# Substitutions at a nanobody interface with a bacterial DUF1036 protein

The starting design is a nanobody that sits against strands and loops of its target, a bacterial DUF1036 domain-containing protein, using all three CDRs and some framework. All structures and binding changes described here are computed, and none has been checked by experiment.

Target: MQLHFRNSYGPRIWVAIMYYDTGCNSYGSPWATRGWWAIDYGTSAYVLNTNNRYAYFYAEAADGAVWAGPYGPIYVPQSAFSLCENIGQTGARIVGLREVYIPSDSHTVNLVP

Starting design: EVQLVESGGGTVQPGGSLRLSCEVSGTGFTLNMLGWDRQAPGKQRELVATINVRGNTLYADSVKGRFAISRDKDKNTVYLEMNNLKPEDTAVYYCDVLYEPYGSAISEKSWGQGTQVTVSS

Predicted starting complex, target first:
Amino acid sequence: MQLHFRNSYGPRIWVAIMYYDTGCNSYGSPWATRGWWAIDYGTSAYVLNTNNRYAYFYAEAADGAVWAGPYGPIYVPQSAFSLCENIGQTGARIVGLREVYIPSDSHTVNLVP
Amino acid sequence: EVQLVESGGGTVQPGGSLRLSCEVSGTGFTLNMLGWDRQAPGKQRELVATINVRGNTLYADSVKGRFAISRDKDKNTVYLEMNNLKPEDTAVYYCDVLYEPYGSAISEKSWGQGTQVTVSS
């Protein structure tokens, strides 16, 4: 199943995800984290191919708008990253995640106001 | 409107303990995350600890093993138990909440007025 994000908001948006990855089991959780995808207005990014119908995201726009939720929390470094859940880095922020259900072979999350 | 009231700050000696409390009230939103930030003189505000409404927690590296965040299941109250306090923990501590106003896809964050914590010998 493929997951995409579309910027239907305006200013550039950066997206980070948490997704199912059993490779992270050696760190105590089957969840991986990855960022960042930069998505300009009216465009989409393909971010994930997964067998799990649930994934999680955090997004922030250049104007300060945030799409977050009650899941996680996770560490998000300033620079591009690929980590496991609960792995911290110096200077990383802690953010809440929004749940995504992936109902079909390809799904797009529209980031809107 | 969301409203935040912090309490529990004060002055303690190094190695001492304090418990901060924050009561969250208001209507027209769904709470997602509760937490504590701090700001020391001349420094940027930093996140100290956060807890989601499901009970999951994360801590800044500088406080892991010394601070514990918790919430009251029956109230919108969040706590920060601070143990083995050090002079570098001296800061104004702010309660924060992440919430979603009804009718918005965009998240909002609010902070309280802050409570002073001073660690000095």

Numbering is sequential along each chain rather than by an antibody scheme. CDR1 and CDR2 cover the target's G69–P73 loop, with CDR2 extending over a hydrophobic patch of I74, Y75 and I94. CDR3 pairs with the target's strand at V66, rests against W67 and forms a salt bridge with R98. Each variant is made from and compared with the best design so far, called the reference.

## 1. N32->L/N52->D

Binder N32 in CDR1 lies against target G69 and P70, while N52 in CDR2 hydrogen-bonds to the target backbone at P70 and G72. Predicted affinity falls sharply, and no reliable complex emerges. Aspartate may fail to replace the amide as a hydrogen-bond donor, although the leucine could also be responsible.

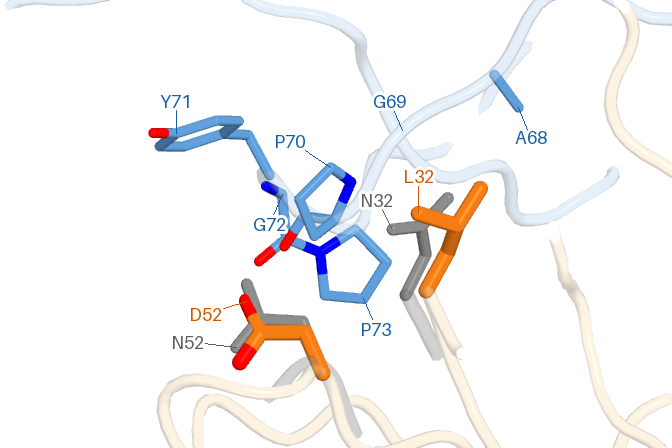
N32->L/N52->D beside target A68–P73, with old side chains gray, new ones orange and target residues blue. Throughout, dashed lines are the polar contacts of just the one model drawn; the text goes by what most predictions agree on, which may be fewer bonds.

## 2. N56->S/S107->N

Binder N56 only grazes target G72 and P73, whereas S107 in CDR3 hydrogen-bonds to target V66, A68 and R98. The pair causes a large fall in predicted affinity and leaves the binding mode uncertain. Disturbing the serine's network is a plausible cause, but neither substitution is isolated.

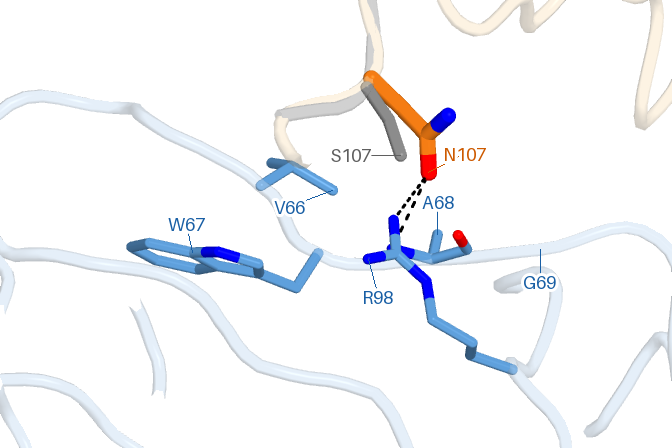
S107->N beside target V66–G69 and R98.

## 3. Y59->F/S107->K

Binder Y59 bonds through its backbone to target Y75, and binder S107 sits against target V66. Predicted affinity drops steeply, with no dependable placement of the nanobody. Since phenylalanine can preserve a backbone bond, the long, charged lysine near target R98 is the likelier culprit.

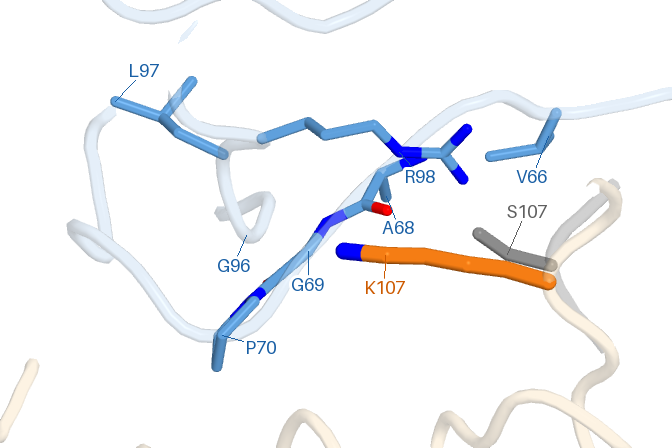
S107->K overlaid on the reference pose near target V66, A68 and R98.

## 4. E100->T

E100 in CDR3 supplies the salt bridge to target R98. With threonine, predicted affinity falls far below the reference, and the complex cannot be modelled confidently. A short, neutral side chain cannot reproduce that charge pair, which suggests that the bridge anchors CDR3.

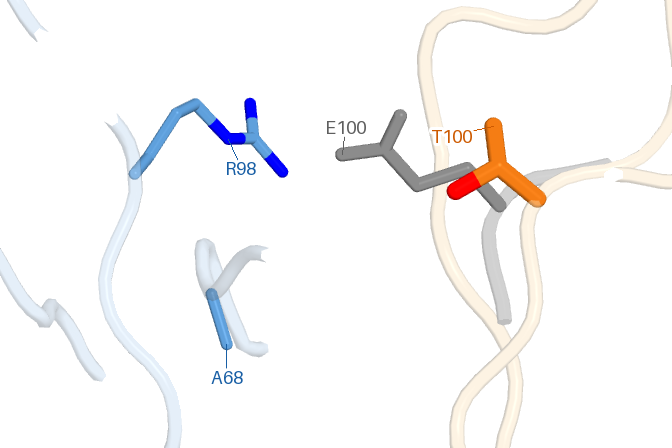
E100->T overlaid on the reference pose near target A68 and R98.

## 5. L58->M

L58 in CDR2 rests on target P73, I74, Y75 and I94. Predicted affinity rises, and this variant becomes the reference. Methionine touches the same four residues, while binder M33 loses contact with target G96 and binder T50 with target P73. The contacts do not explain the gain, though a flexible, unbranched chain may fit the patch more comfortably.

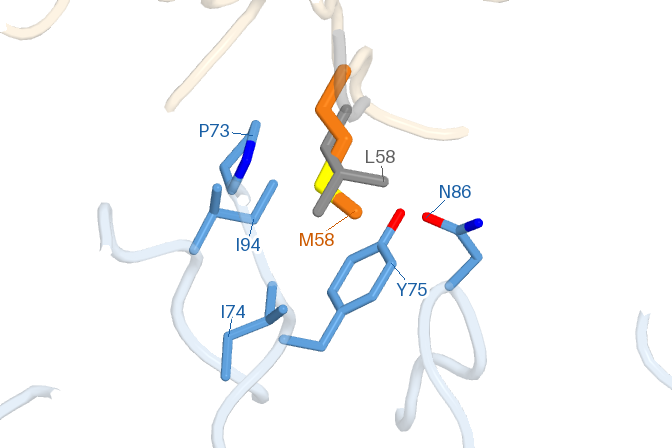
L58->M beside target P73–Y75, N86 and I94.

## 6. M58->F/I106->V

Binder M58 covers that patch, and I106 in CDR3 nestles among target Y9, A65, W67 and P113. Here predicted affinity falls. The phenylalanine loses target I74, and the shorter valine no longer reaches target Y9, so poorer hydrophobic packing at either site could account for the decline.

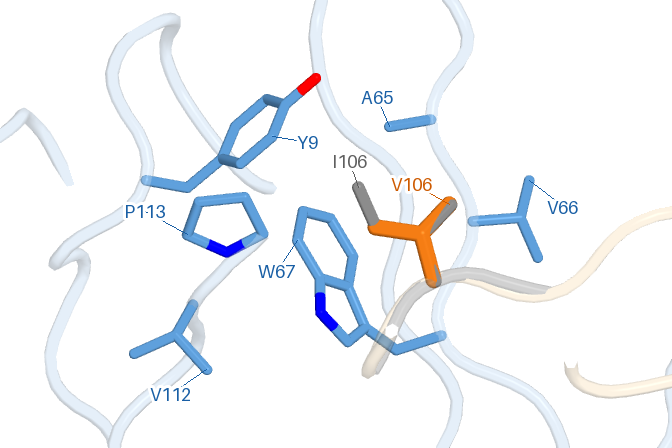
I106->V among target Y9, A65, W67 and P113.

## 7. N32->H

Binder N32 contacts target G69 and P70. Histidine leaves predicted affinity essentially unchanged, so the reference keeps its asparagine. The ring meets the same two residues and apparently offers an equivalent polar surface.

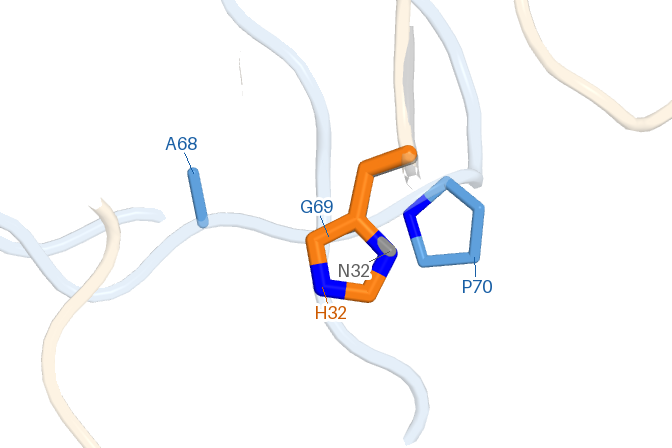
N32->H beside target A68–P70.

## 8. E100->T

Binder E100 still pairs with target R98 in the reference containing M58. Predicted affinity again falls sharply, without a trustworthy pose. The gain in CDR2 seems unable to offset the loss of the salt bridge.

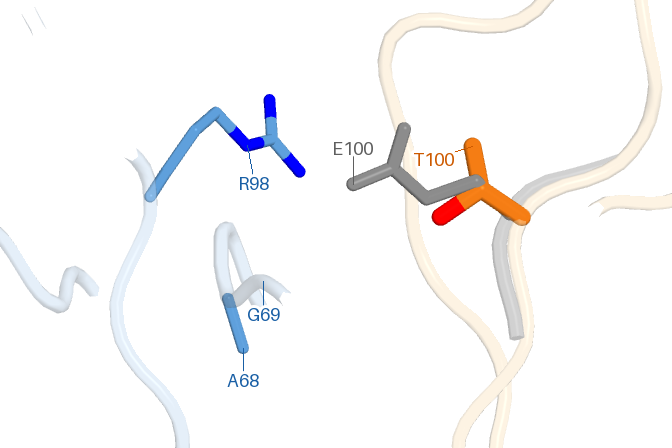
E100->T overlaid on the reference pose near target A68, G69 and R98.

## 9. S107->F

Binder S107 pairs backbone to backbone with target V66 and also bonds to A68 and R98. Phenylalanine brings a steep fall in predicted affinity, and no convincing complex forms. Its ring lacks serine's hydroxyl and probably prevents the two backbones from approaching closely.

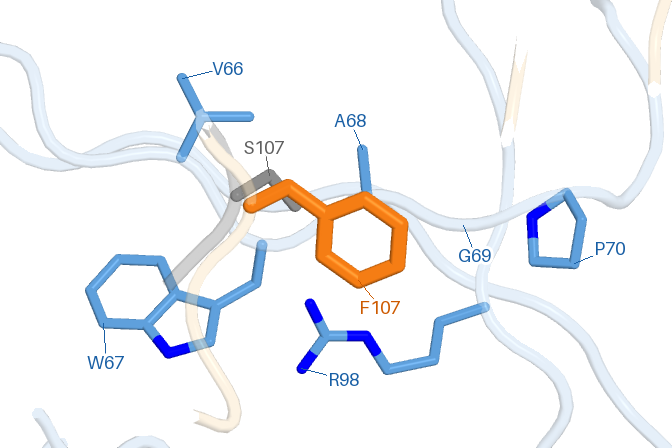
S107->F overlaid on the reference pose near target V66–P70 and R98.

## 10. M33->K/M58->I

Binder M33 touches target P73, which binder M58 also contacts along with the hydrophobic patch. Predicted affinity falls a long way, leaving the pose unresolved. Lysine may bury a charge against a nonpolar surface, or the branched isoleucine may fit poorly; their effects cannot be separated.

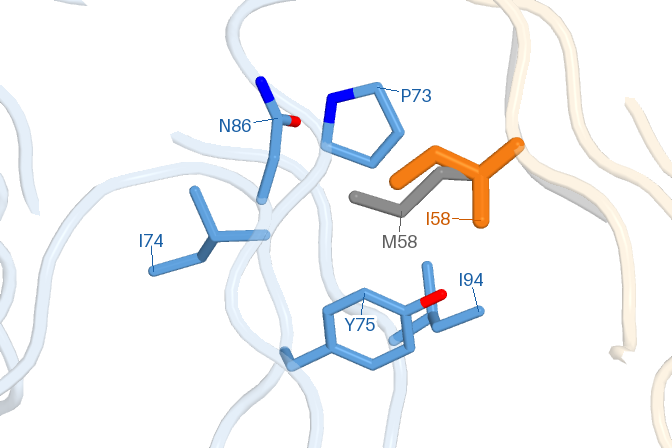
M58->I overlaid on the reference pose near target P73–Y75 and I94.

## 11. S107->Y

Binder S107 links target V66, A68 and R98 through hydrogen bonds. A large fall in predicted affinity follows its replacement, and the nanobody has no reliable position. Tyrosine's hydroxyl lies at the far end of a bulky ring, presumably too distant to substitute for serine's.

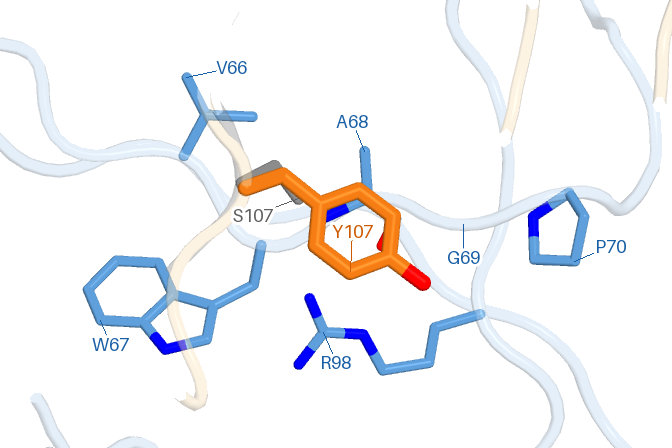
S107->Y overlaid on the reference pose near target V66–P70 and R98.

## 12. N32->H/N52->T

Both binder asparagines touch target P70, and N52 bonds to the target backbone there and at G72. Together the substitutions raise predicted affinity, and both enter the reference.

H32 preserves the earlier contacts, while T52 keeps the bond to target P70 but loses that to G72. Binder R54 gains contact with target P70, and binder M58 loses target I74. Because histidine alone is neutral in variant 7, threonine appears to supply the gain, at least alongside H32. Its compact side chain may help CDR2 settle around the proline.

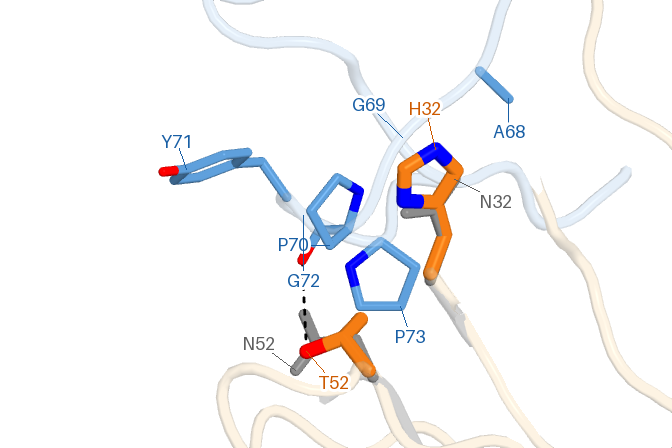
N32->H/N52->T beside target A68–P73.

## 13. H32->R

Binder H32 lies against target G69 and P70. With arginine, predicted affinity drops sharply and the modelled pose becomes unreliable. Its length, positive charge or both may be unsuitable so close to the target loop.

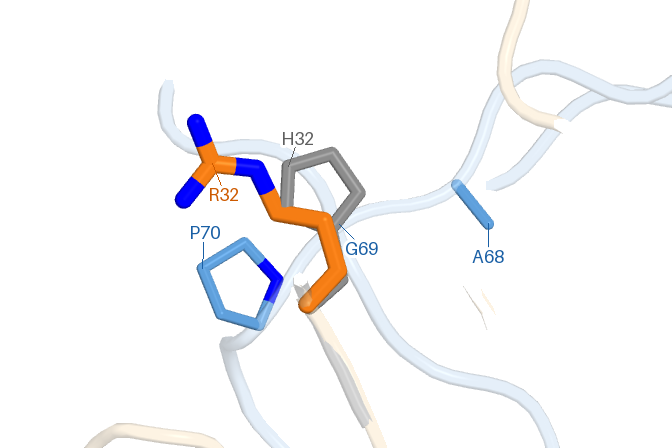
H32->R overlaid on the reference pose near target A68–P70.

## 14. A105->S

A105 in CDR3 touches target V112 and bonds through its backbone to target R98. Predicted affinity holds about level, and alanine is retained. Serine keeps the backbone bond and adds hydrogen bonds to target W67 and the backbones of V112 and P113, while binder M58 regains target I74. The new bonds may merely repay the cost of stripping water from the hydroxyl.

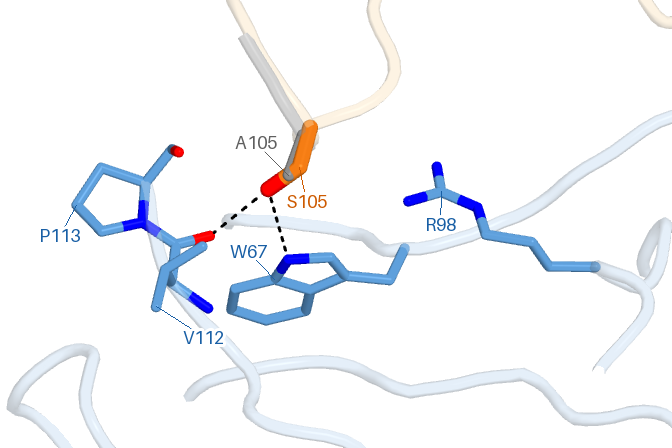
A105->S beside target W67, R98, V112 and P113.

## 15. M33->I/L98->V

In this reference binder M33 contacts target G96, and binder L98 brushes target A68 and G69. Predicted affinity falls steeply. Yet isoleucine still meets G96, valine still grazes A68, and binder M58 recovers target I74, so the contacts explain little. Either β-branched residue might disturb the packing that supports the binder's loops.

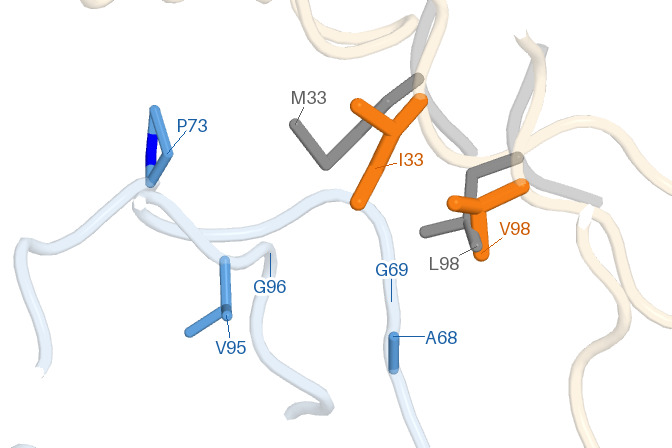
M33->I/L98->V beside target A68, G69, P73 and G96.

## 16. H32->K

Lysine replaces the binder histidine that rests on target G69 and P70. The fall in predicted affinity is large, and no credible pose results. The parallel with arginine suggests that this site disfavors long, positive side chains.

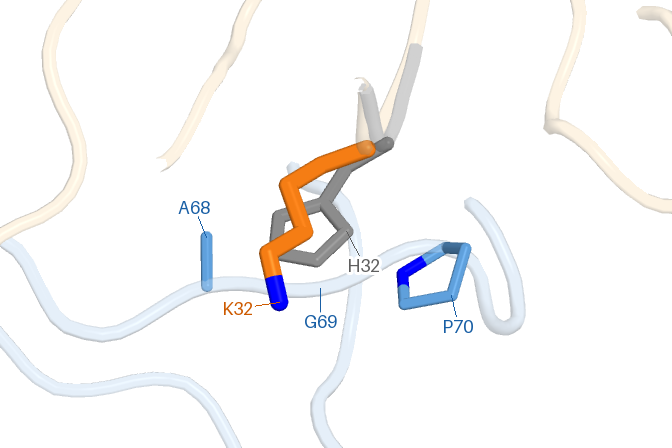
H32->K overlaid on the reference pose near target A68–P70.

## 17. E100->Q/A105->L

Both binder residues engage target R98, E100 through its charge and A105 through its backbone. Predicted affinity plunges, and the arrangement of the complex is uncertain. Losing the charge would be consistent with the E100->T results, although leucine could also crowd target V112.

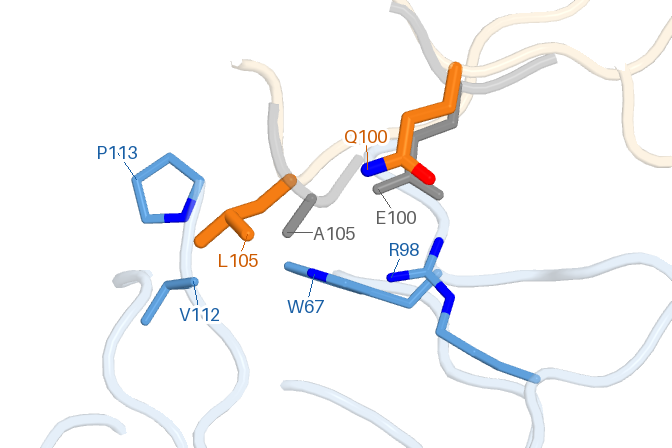
E100->Q/A105->L overlaid on the reference pose near target W67, R98, V112 and P113.

## 18. H32->D

Binder H32 presents its ring to target G69 and P70. With aspartate, predicted affinity rises, making this variant the reference. D32 keeps both contacts, and binder S107 gains another hydrogen bond to the backbone of target V66. Aspartate forms no salt bridge with the target, so the benefit may reflect its small size or longer-range electrostatics, either of which fits the arginine and lysine results.

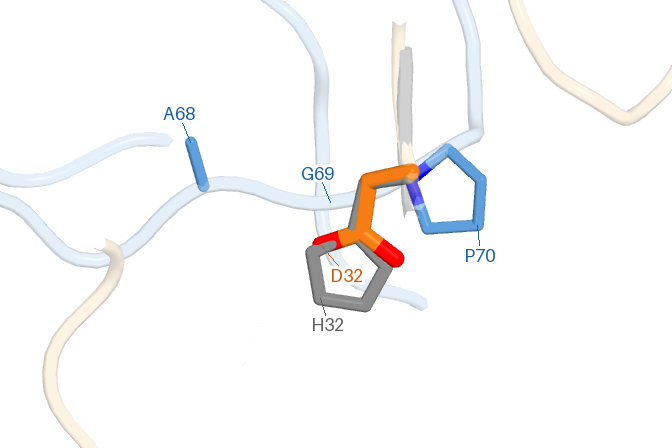
H32->D beside target A68–P70.

## The final design and the target's preferences

The best design is variant 18, which carries N32->D/N52->T/L58->M relative to the start. Its predicted affinity is far higher than the starting design's, and its interface is modelled with confidence.

Final design: EVQLVESGGGTVQPGGSLRLSCEVSGTGFTLDMLGWDRQAPGKQRELVATITVRGNTMYADSVKGRFAISRDKDKNTVYLEMNNLKPEDTAVYYCDVLYEPYGSAISEKSWGQGTQVTVSS

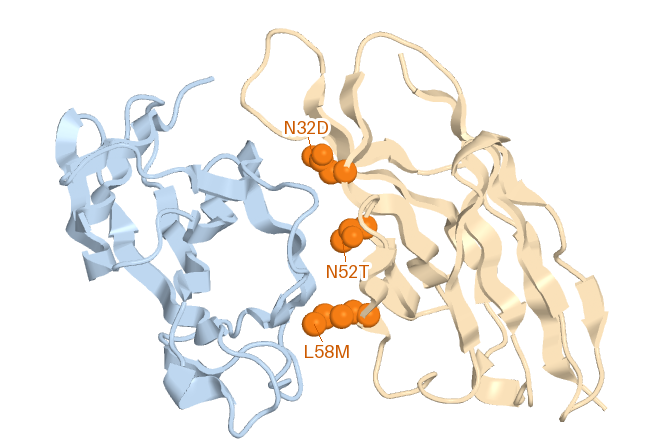
The final complex, with the target pale blue, the binder pale orange and the side chains from N32->D/N52->T/L58->M as orange spheres.

In CDR3, the predictions favor glutamate at binder position 100 to pair with target R98, and a small, hydrogen-bonding serine at 107 against the target's V66 strand. Every variant that neutralizes the first or enlarges the second loses much predicted affinity. Isoleucine at 106 suits the hydrophobic cluster around target W67, though its replacement is seen only in a pair. Extra hydrogen bonds from binder position 105 bring no evident benefit.

Along the target's G69–P73 loop, the predictions favor compact polar residues, namely aspartate at binder position 32 and threonine at 52, and argue against lysine or arginine at 32. The patch around target Y75 and I94 is best served by a flexible, nonpolar methionine at binder position 58. Binder M33 and L98 appear safest unchanged, although that evidence also comes only from paired substitutions.